# Designing a minibinder for a Roadblock/LAMTOR2 domain

A protein surface that mixes greasy side chains with amides and charges poses a chemical problem: a binder must cover the former without stripping water from the latter and leaving them unpaired. The target here, a Roadblock/LAMTOR2 domain-containing protein from a Chloroflexota bacterium, presented such a site. All structures and binding outcomes below were computed, and none was measured.

Target sequence: MTTRQAELQRVLQSLSDEITRAEWVALVDQNGLMVSCVPPEPLIESDRVAAMAAAAAQTAERVLAELEGGALRFAAITGSRRQHLTVFLSRERLLAIGLPPEVEAQSIVPSLQRWVPELIQVLKRRYVNE

Starting minibinder, 78 residues: FEEFVKELLEEQERLLKEAIKEGYSFEEALKKHYPIRAKAAKEFGKKFKGDDDYEEKLDVVSKVLTEFKELLEKVLNN

In silico complex, binder last:
């Protein structure tokens, strides 16, 4: 029996395997609730990862609103020890990726183009409730 | 789970009453809502991860959080 969680984990893991040195790949909702994360227990606690992904998206959206920049698509926050990347999938779903600071954020775009459509299909799939 | 949602609703109601009484702007109310949302997200994940209906429960909690933010905007910006 295949669950949505099992399929989400599979797709997130595949994406993580393609991204050089990904520290986590997390699917988060707009309110900071963790939908799914690989690894399940990242180096930074998953609730902190999810909360900061939602906060970062909200801040980026506010910046774009003030600057008439339209809808958020992608945001990168690069610190001295980590990068936090946020990919806007929909009003309700964000993809958050943790990377070392030296990985160029744009380098992950081909992997996103390959796997985000698969992720969206899993999110739309209907379950048999068992 | 029902008790979890009830407690969240009660926390949010207390913030709404405080916001009206103290005259908070929408932005001030959102700042005070953030710790409520953060606590709810943390406790939800802790208590319900692994449940067969986790994602259904997640959607309920997220709707409660979103609807409250919309209520704050309507009440405090209008």
């Amino acid at each position: 029996m295949t669950t949505r969680q099992a399929e989400l984990q599979r797709v997130l893991q595949s994406l993580s395997d393609e991204i050089t040195r990904a520290e986590w790949v997390a699917l988060v909702d707009q309110n900071g609730l963790m939908v799914s994360c690989v690894p399940p227990e990242p180096l930074i606690e998953s609730d902190r990862v999810a909360a900061m992904a939602a906060a970062a998206a909200q801040t980026a959206e506010r910046v774009l609103a003030e600057l008439e920049g339209g809808a958020l698509r992608f945001a990168a926050i690069t610190g001295s020890r980590r990068q936090h990347l946020t990919v806007f999938l929909s009003r309700e779903r964000l993809l958050a990726i943790g990377l070392p600071p030296e990985v160029e954020a744009q380098s992950i775009v081909p992997s996103l183009q390959r796997w985000v459509p698969e992720l969206i299909q899993v999110l739309k799939r209907r379950y048999v409730n068992e | 789970f029902e008790e979890f949602v009830k407690e969240l609703l009660e926390e949010q109601e207390r913030l709404l009453k405080e916001a009206i009484k103290e005259g908070y702007s929408f932005e001030e109310a959102l700042k005070k809502h953030y710790p409520i949302r953060a606590k709810a997200a943390k406790e939800f994940g802790k208590k319900f991860k692994g449940d067969d209906d986790y994602e259904e429960k997640l959607d309920v909690v997220s709707k409660v959080l979103t609807e409250f933010k919309e209520l704050l905007e309507k009440v405090l910006n209008n």

Binder helices 2 and 3 met the target's D29 to V35 stretch, flanked by target charges at R4, D47 and R93. A script chose the binder edits, applying each set to the best design so far. Edits were carried forward only where stated.

## The charged flanks and helix 2

The first design changed R to H at position 37, K to Y at 42, E to Y at 55 and S to T at 62. R37 had touched target N31, K42 target D47, E55 target R4 and Q5, and S62 target D29 and N31. Predicted binding was far weaker than for the starting design. H37 and T62 hydrogen-bonded to target N31, but the salt bridges to target R4 and R93 disappeared, a plausible cost.

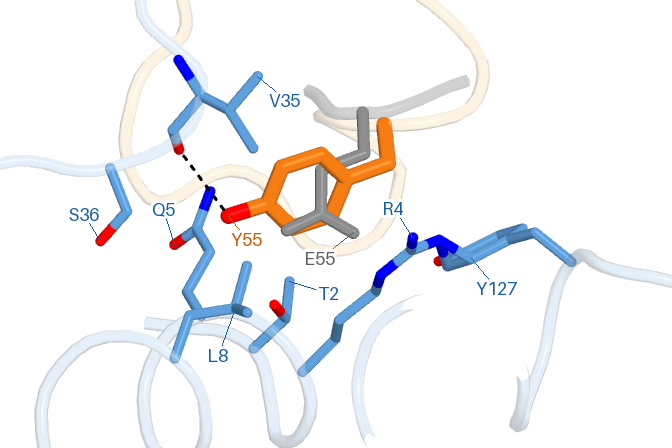
E to Y at position 55 near target R4, Q5 and V35, with the old side chain gray, the new one orange and target residues blue. These views use one predicted model apiece and draw its polar contacts as dashes; the text counts only contacts that most of the models share.

The next design changed K to F at position 42, beside target D47, and D to F at 59, which had paired with target R93. In silico, this looked like a large downgrade. F42 still met target D47, but F59 had no steady partner and the binder shifted. Phenyl rings probably served these charged neighbours poorly.

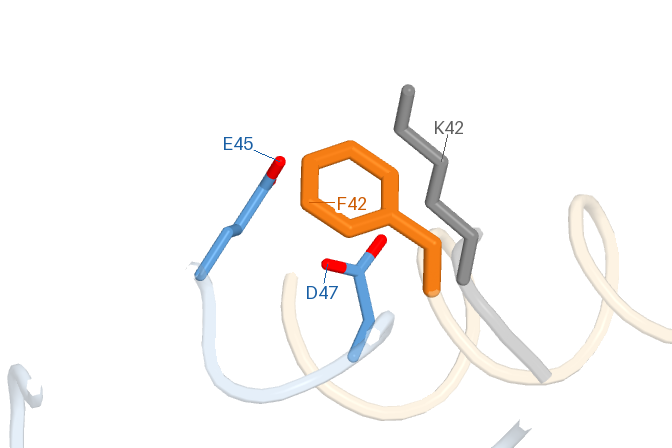
K to F at position 42, with target E45 and D47.

Two residues without steady target contacts were then edited, S to T at loop position 25 and G to H at 45 in helix 2. The pair was predicted to enhance affinity and was carried forward. H45 lay against target M34, while T25 made no contact. Added packing, or a helix steadied by replacing glycine, may explain the gain, although neither edit was tested alone.

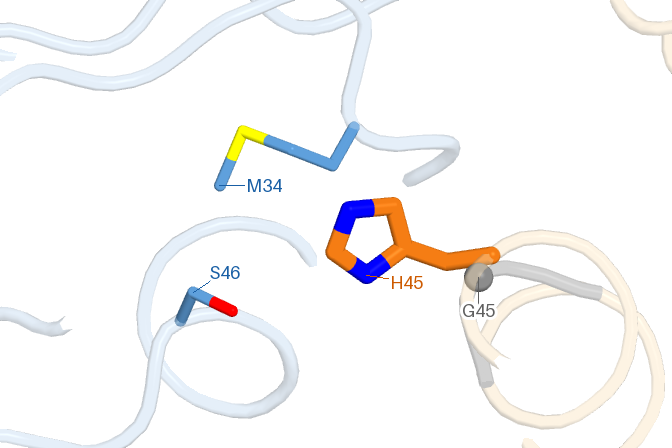
G to H at position 45, with target M34 and S46.

F to W at position 44, which rested on target L33, came with E to H at 55, the partner of target R4 and Q5. Modelled binding worsened sharply. W44 still reached target L33, but H55 formed no salt bridge with target R4, and binder K42 lost one with target D47. Poorer charge pairing may have contributed.

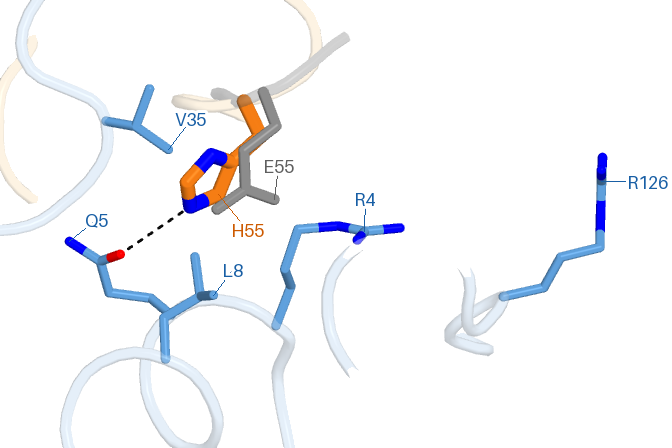
E to H at position 55, with target R4, Q5 and V35.

## Around target N31 and L33

One design combined R to W at position 37, L to K at 58, S to Q at 62 and T to N at 66. L58 had covered target D29, L33 and V35, and the others had hydrogen-bonded to target N31. Computed binding fell far below that of the best design so far. The binder moved to target E23, P39 and L43, suggesting that its edited face no longer matched the original site.

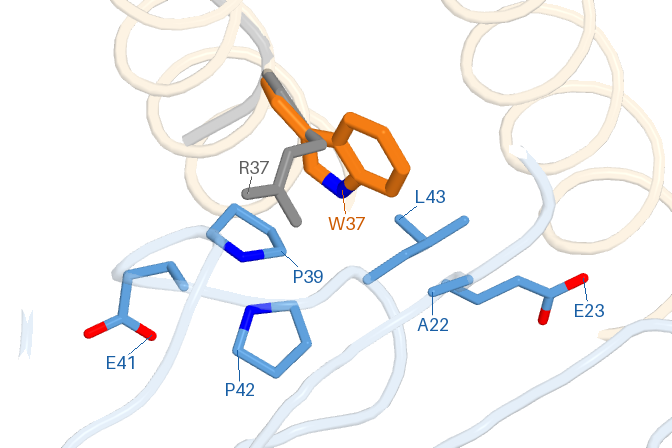
R to W at position 37 near target E23 and P39, with the old binder laid onto the new pose.

Another changed F to Q at position 44, against target L33, and T to Y at 66, a hydrogen-bond partner of target N31. The prediction showed a major downgrade. Both new residues only grazed those partners, and binder D59 approached the like-charged target D29. Glutamine was perhaps too polar for the leucine, and tyrosine too long to reproduce threonine's bond.

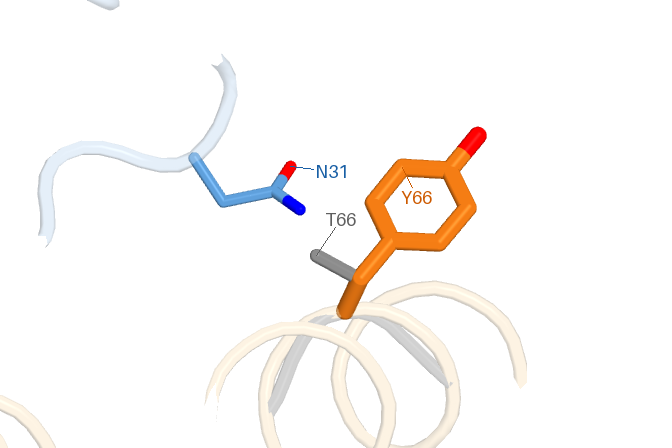
T to Y at position 66 near target N31, with the old binder laid onto the new pose.

## Helix 3 along target V35 and R93

The following edits were H to Y at position 45, Y to W at 54, E to M at 55 and D to E at 59. H45 and Y54 had contacted target M34, while the acids had paired with target R4 and R93. The set was predicted to lower affinity greatly. E59 kept its salt bridge, but W54 lost the hydrogen bond to the target M34 backbone and M55 made only glancing contacts. Losing the tyrosine hydroxyl may have mattered.

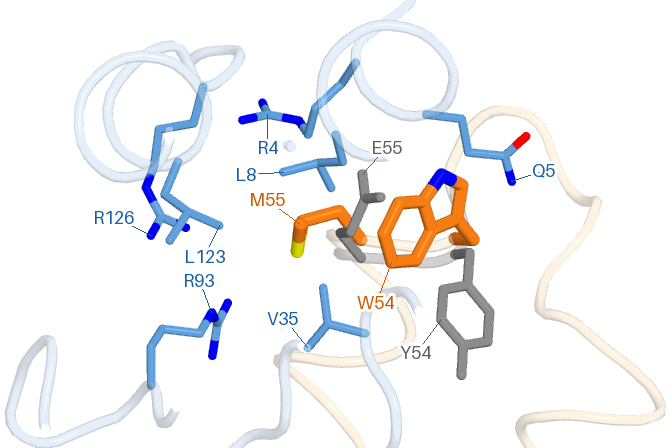
E to M at position 55 and Y to W at 54, with target R4, Q5, L8 and V35.

Next came R to I at position 37, H to N at 45, E to H at 55 and L to M at 58, whose target partners had included N31, M34, R4 and L33, respectively. Binding worsened greatly in the model. N45 gained hydrogen bonds to the backbone of target G32 and M34, but I37 and binder S62 made none with target N31. The new bonds apparently could not offset the losses.

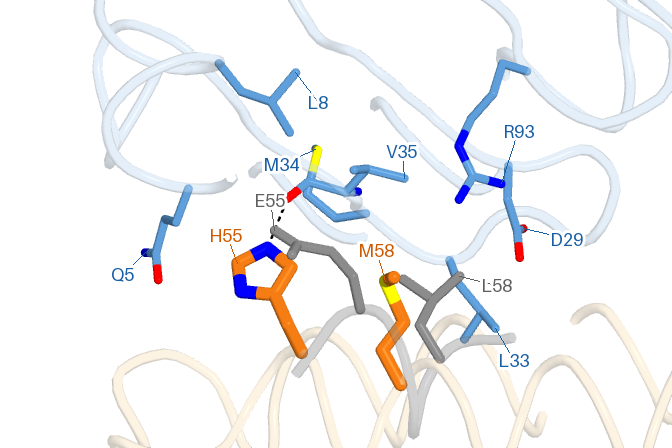
E to H at position 55 and L to M at 58, with target Q5, L33 and V35.

D to Y at position 59 and L to Q at 65 replaced residues that met target R93 and N31, respectively. Predicted binding was weaker than for the best design so far. Q65 stayed against target N31, whereas Y59 found no lasting contact, making the missing salt bridge a likely cause.

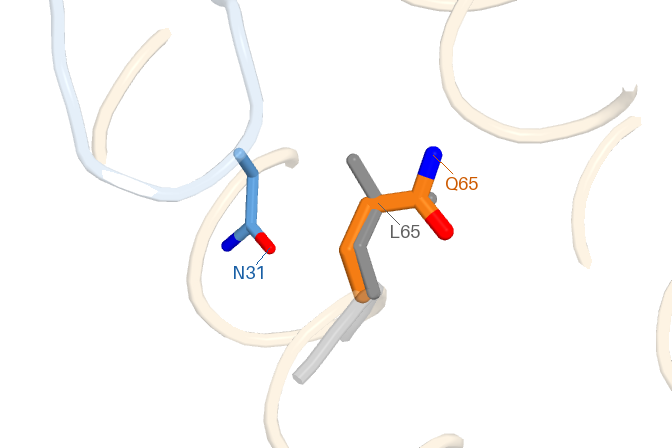
L to Q at position 65, with target N31.

A further design changed Y to T at position 54, which had contacted target M34 and V35, and E to N at 55, which had engaged target R4 and Q5. Computationally, it was a steep downgrade. The binder could not be placed reliably, so no contacts explained the result, though shorter side chains may have fallen out of reach.

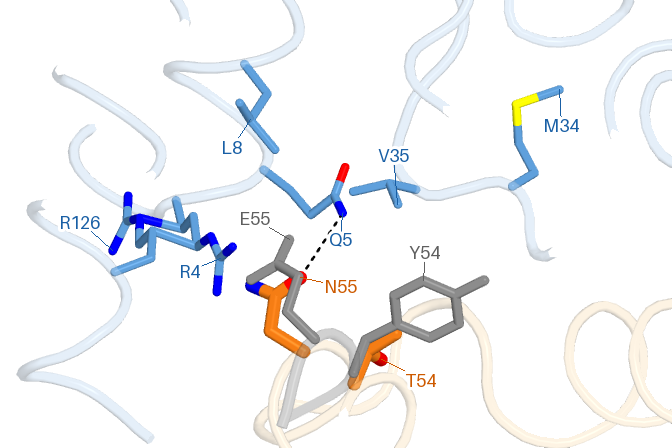
E to N at position 55 and Y to T at 54, with target R4, Q5, M34 and V35.

D to W at position 59 accompanied S to Y at 62. D59 had paired with target R93, and S62 had hydrogen-bonded to target D29 and N31. The edits were predicted to be strongly affinity-lowering. No dependable binding arrangement emerged, possibly because large rings could not fit where small polar groups had sat.

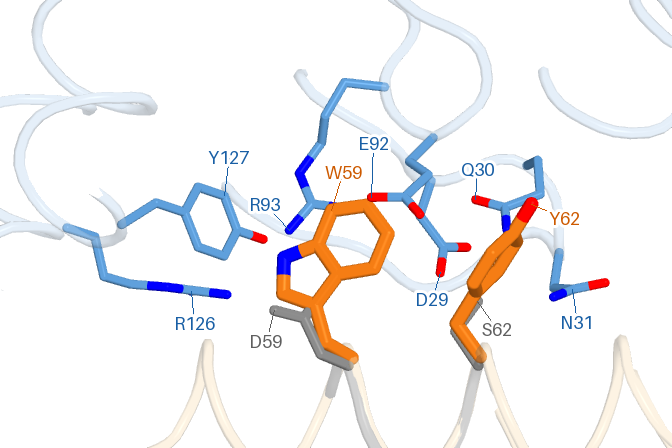
S to Y at position 62 and D to W at 59 near target D29, N31 and R93, with the variant laid onto the earlier pose.

## Target R4 and the neighbouring contacts

R to Q at position 37, beside target N31, was combined with E to L at 55, the partner of target R4 and Q5. Predicted binding improved, and both edits were kept. Q37 preserved the hydrogen bond to the target N31 backbone. L55 nestled against target R4 and V35, while binder E56 took over the salt bridge. The design may thus have gained nonpolar packing without sacrificing charge pairing.

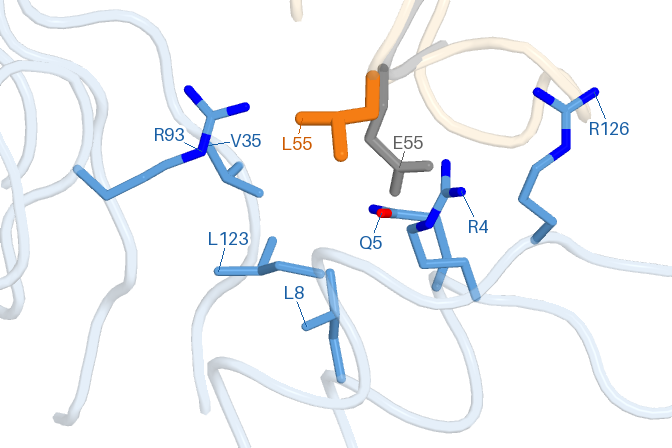
E to L at position 55, with target R4, Q5 and V35.

The next design changed K to H at position 42, salt-bridged to target D47, and L to Y at 55, against target R4 and V35. Modelled binding was weaker than for the best design so far. Y55 reached further across the target and H42 hydrogen-bonded to target D47, but the salt bridges from binder positions 42 and 56 vanished, perhaps outweighing the added packing.

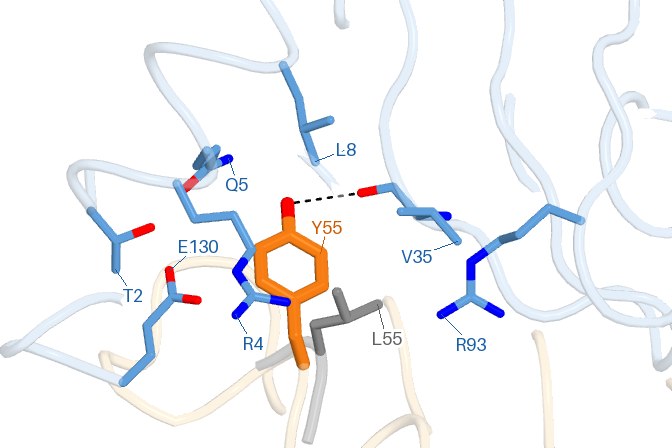
L to Y at position 55, with target R4, Q5, L8, V35 and E130.

Helix 3 then received L to I at positions 55 and 58, D to L at 59 and L to H at 65. L55 and L58 had shared target V35, D59 had paired with target R93, and L65 had touched target N31. In silico, this was a severe downgrade. The binder's placement was uncertain, leaving the cause unresolved, although isoleucine generally suits helices less well than leucine.

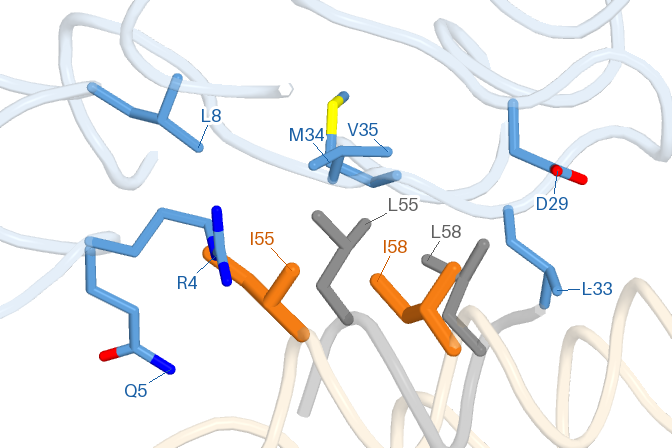
L to I at positions 55 and 58, with target R4, L33 and V35.

I to V at position 20, in helix 1 with no steady target contact, came with L to M at 65, against target N31. The design was predicted to roughly preserve affinity and was not adopted. V20 made no contact, and M65 additionally reached target L33, suggesting tolerance for a similar nonpolar side chain there.

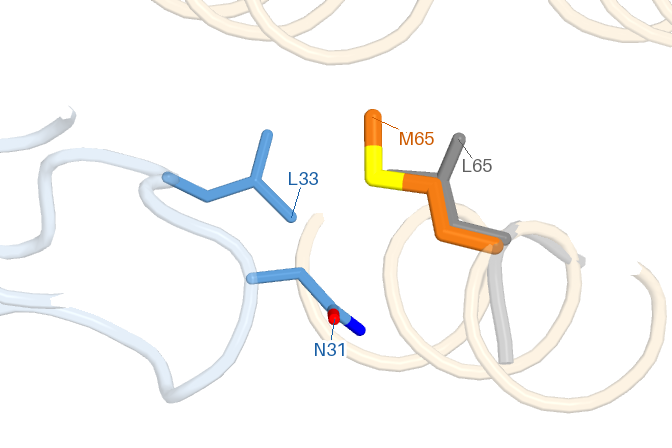
L to M at position 65, with target N31 and L33.

Another design combined R to K at position 14, H to S at 45, L to E at 55 and L to I at 58. R14 had lacked a target partner, H45 had covered target M34, and both leucines had touched target V35. Computed binding worsened greatly. I58 kept its partners, but S45 left target M34, binder F44 left target L33, and E55 missed target V35. Thinner coverage of this nonpolar stretch was a likely cause.

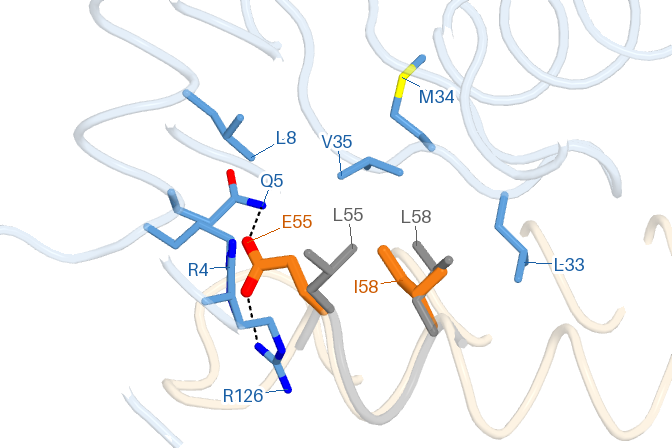
L to I at position 58 and L to E at 55, with target R4, Q5, L33 and V35.

## The interface rim and the nonpolar stretch

Y to M at position 24, A to Q at 38, D to N at 53 and E to I at 56 were made together. Only E56 had held a steady contact, its salt bridge with target R4. Predicted binding exceeded that of the best design so far, and all four edits were retained. I56 leaned on target E130, N53 brushed target N129 and E130, and Q38 grazed target A51. Removing two acids near the target's acidic C terminus may have eased repulsion.

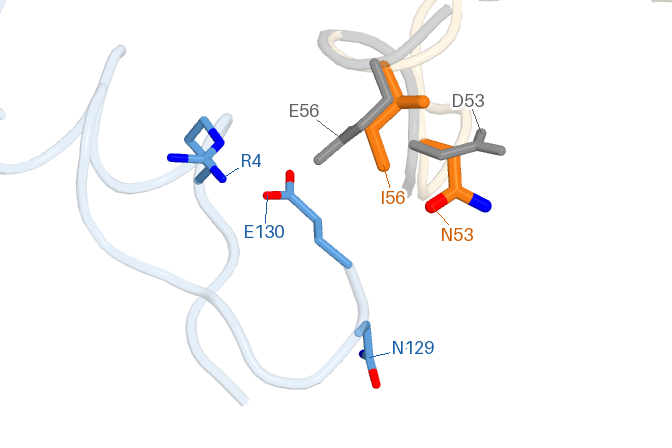
E to I at position 56 and D to N at 53, with target R4, N129 and E130.

Q to F at position 37, hydrogen-bonded to the target N31 backbone, was paired with L to M at 55, against target R4 and V35. The model indicated a large downgrade. M55 kept both partners, but F37 lost the hydrogen bond, and binder A41 and F44 parted from target L33. The ring may have displaced helix 2.

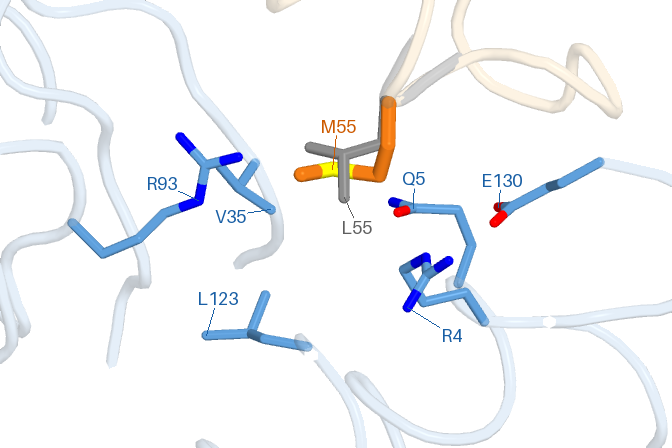
L to M at position 55, with target R4 and V35.

L to K at position 55 and L to V at 58 replaced leucines that together covered target R4, D29, L33 and V35. Predicted binding worsened sharply. K55 still touched target R4 but sat near the like-charged target R93, and V58 reached only target L33. Repulsion and lost packing probably both contributed.

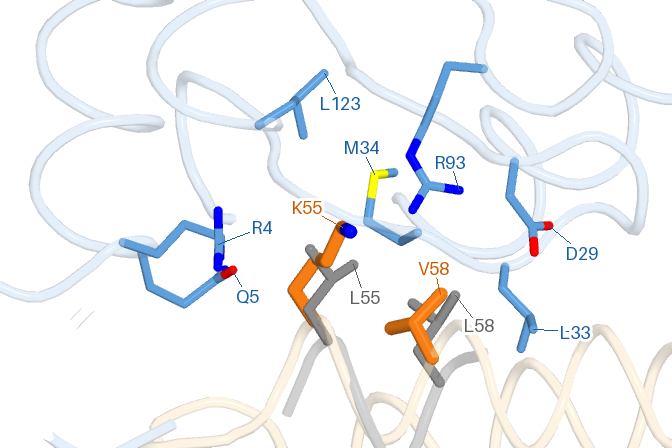
L to K at position 55 and L to V at 58, with target R4, L33 and R93.

## The whole interface

The best design overall carried binder residues M24, T25, Q37, Q38, H45, N53, L55 and I56. It was predicted to bind far better than the start, with a confidently modelled interface.

Final sequence: FEEFVKELLEEQERLLKEAIKEGMTFEEALKKHYPIQQKAAKEFHKKFKGDDNYLIKLDVVSKVLTEFKELLEKVLNN

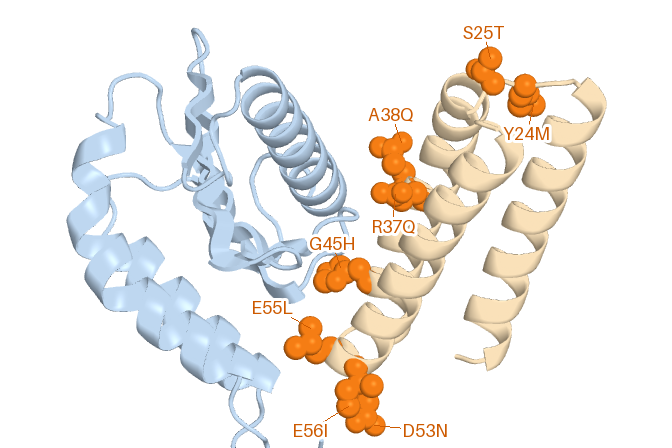
The final complex, with the target pale blue, the binder pale orange and side chains that differ from the start as orange spheres.

Because edits came in groups, preferences at single positions remained inferences. The predictions favored covering target L33, M34 and V35 with nonpolar binder residues A41, F44, L55, L58 and V61, plus histidine at 45 and a hydrogen-bonding tyrosine at 54. Around target N31, they favored hydrogen bonds from binder Q37, K69 and the small S62 and T66, with leucine or methionine at 65.

At the flanks, the predictions favored lysine at 42 facing target E45 and D47, aspartate at 59 facing target R93, and neutral residues at 53 and 56 near target E130. A salt bridge to target R4 was dispensable. They disfavored designs with aromatic rings at binder positions 37, 42, 55, 59, 62 or 66, lysine at 55, or any tested replacement of Y54 or L58.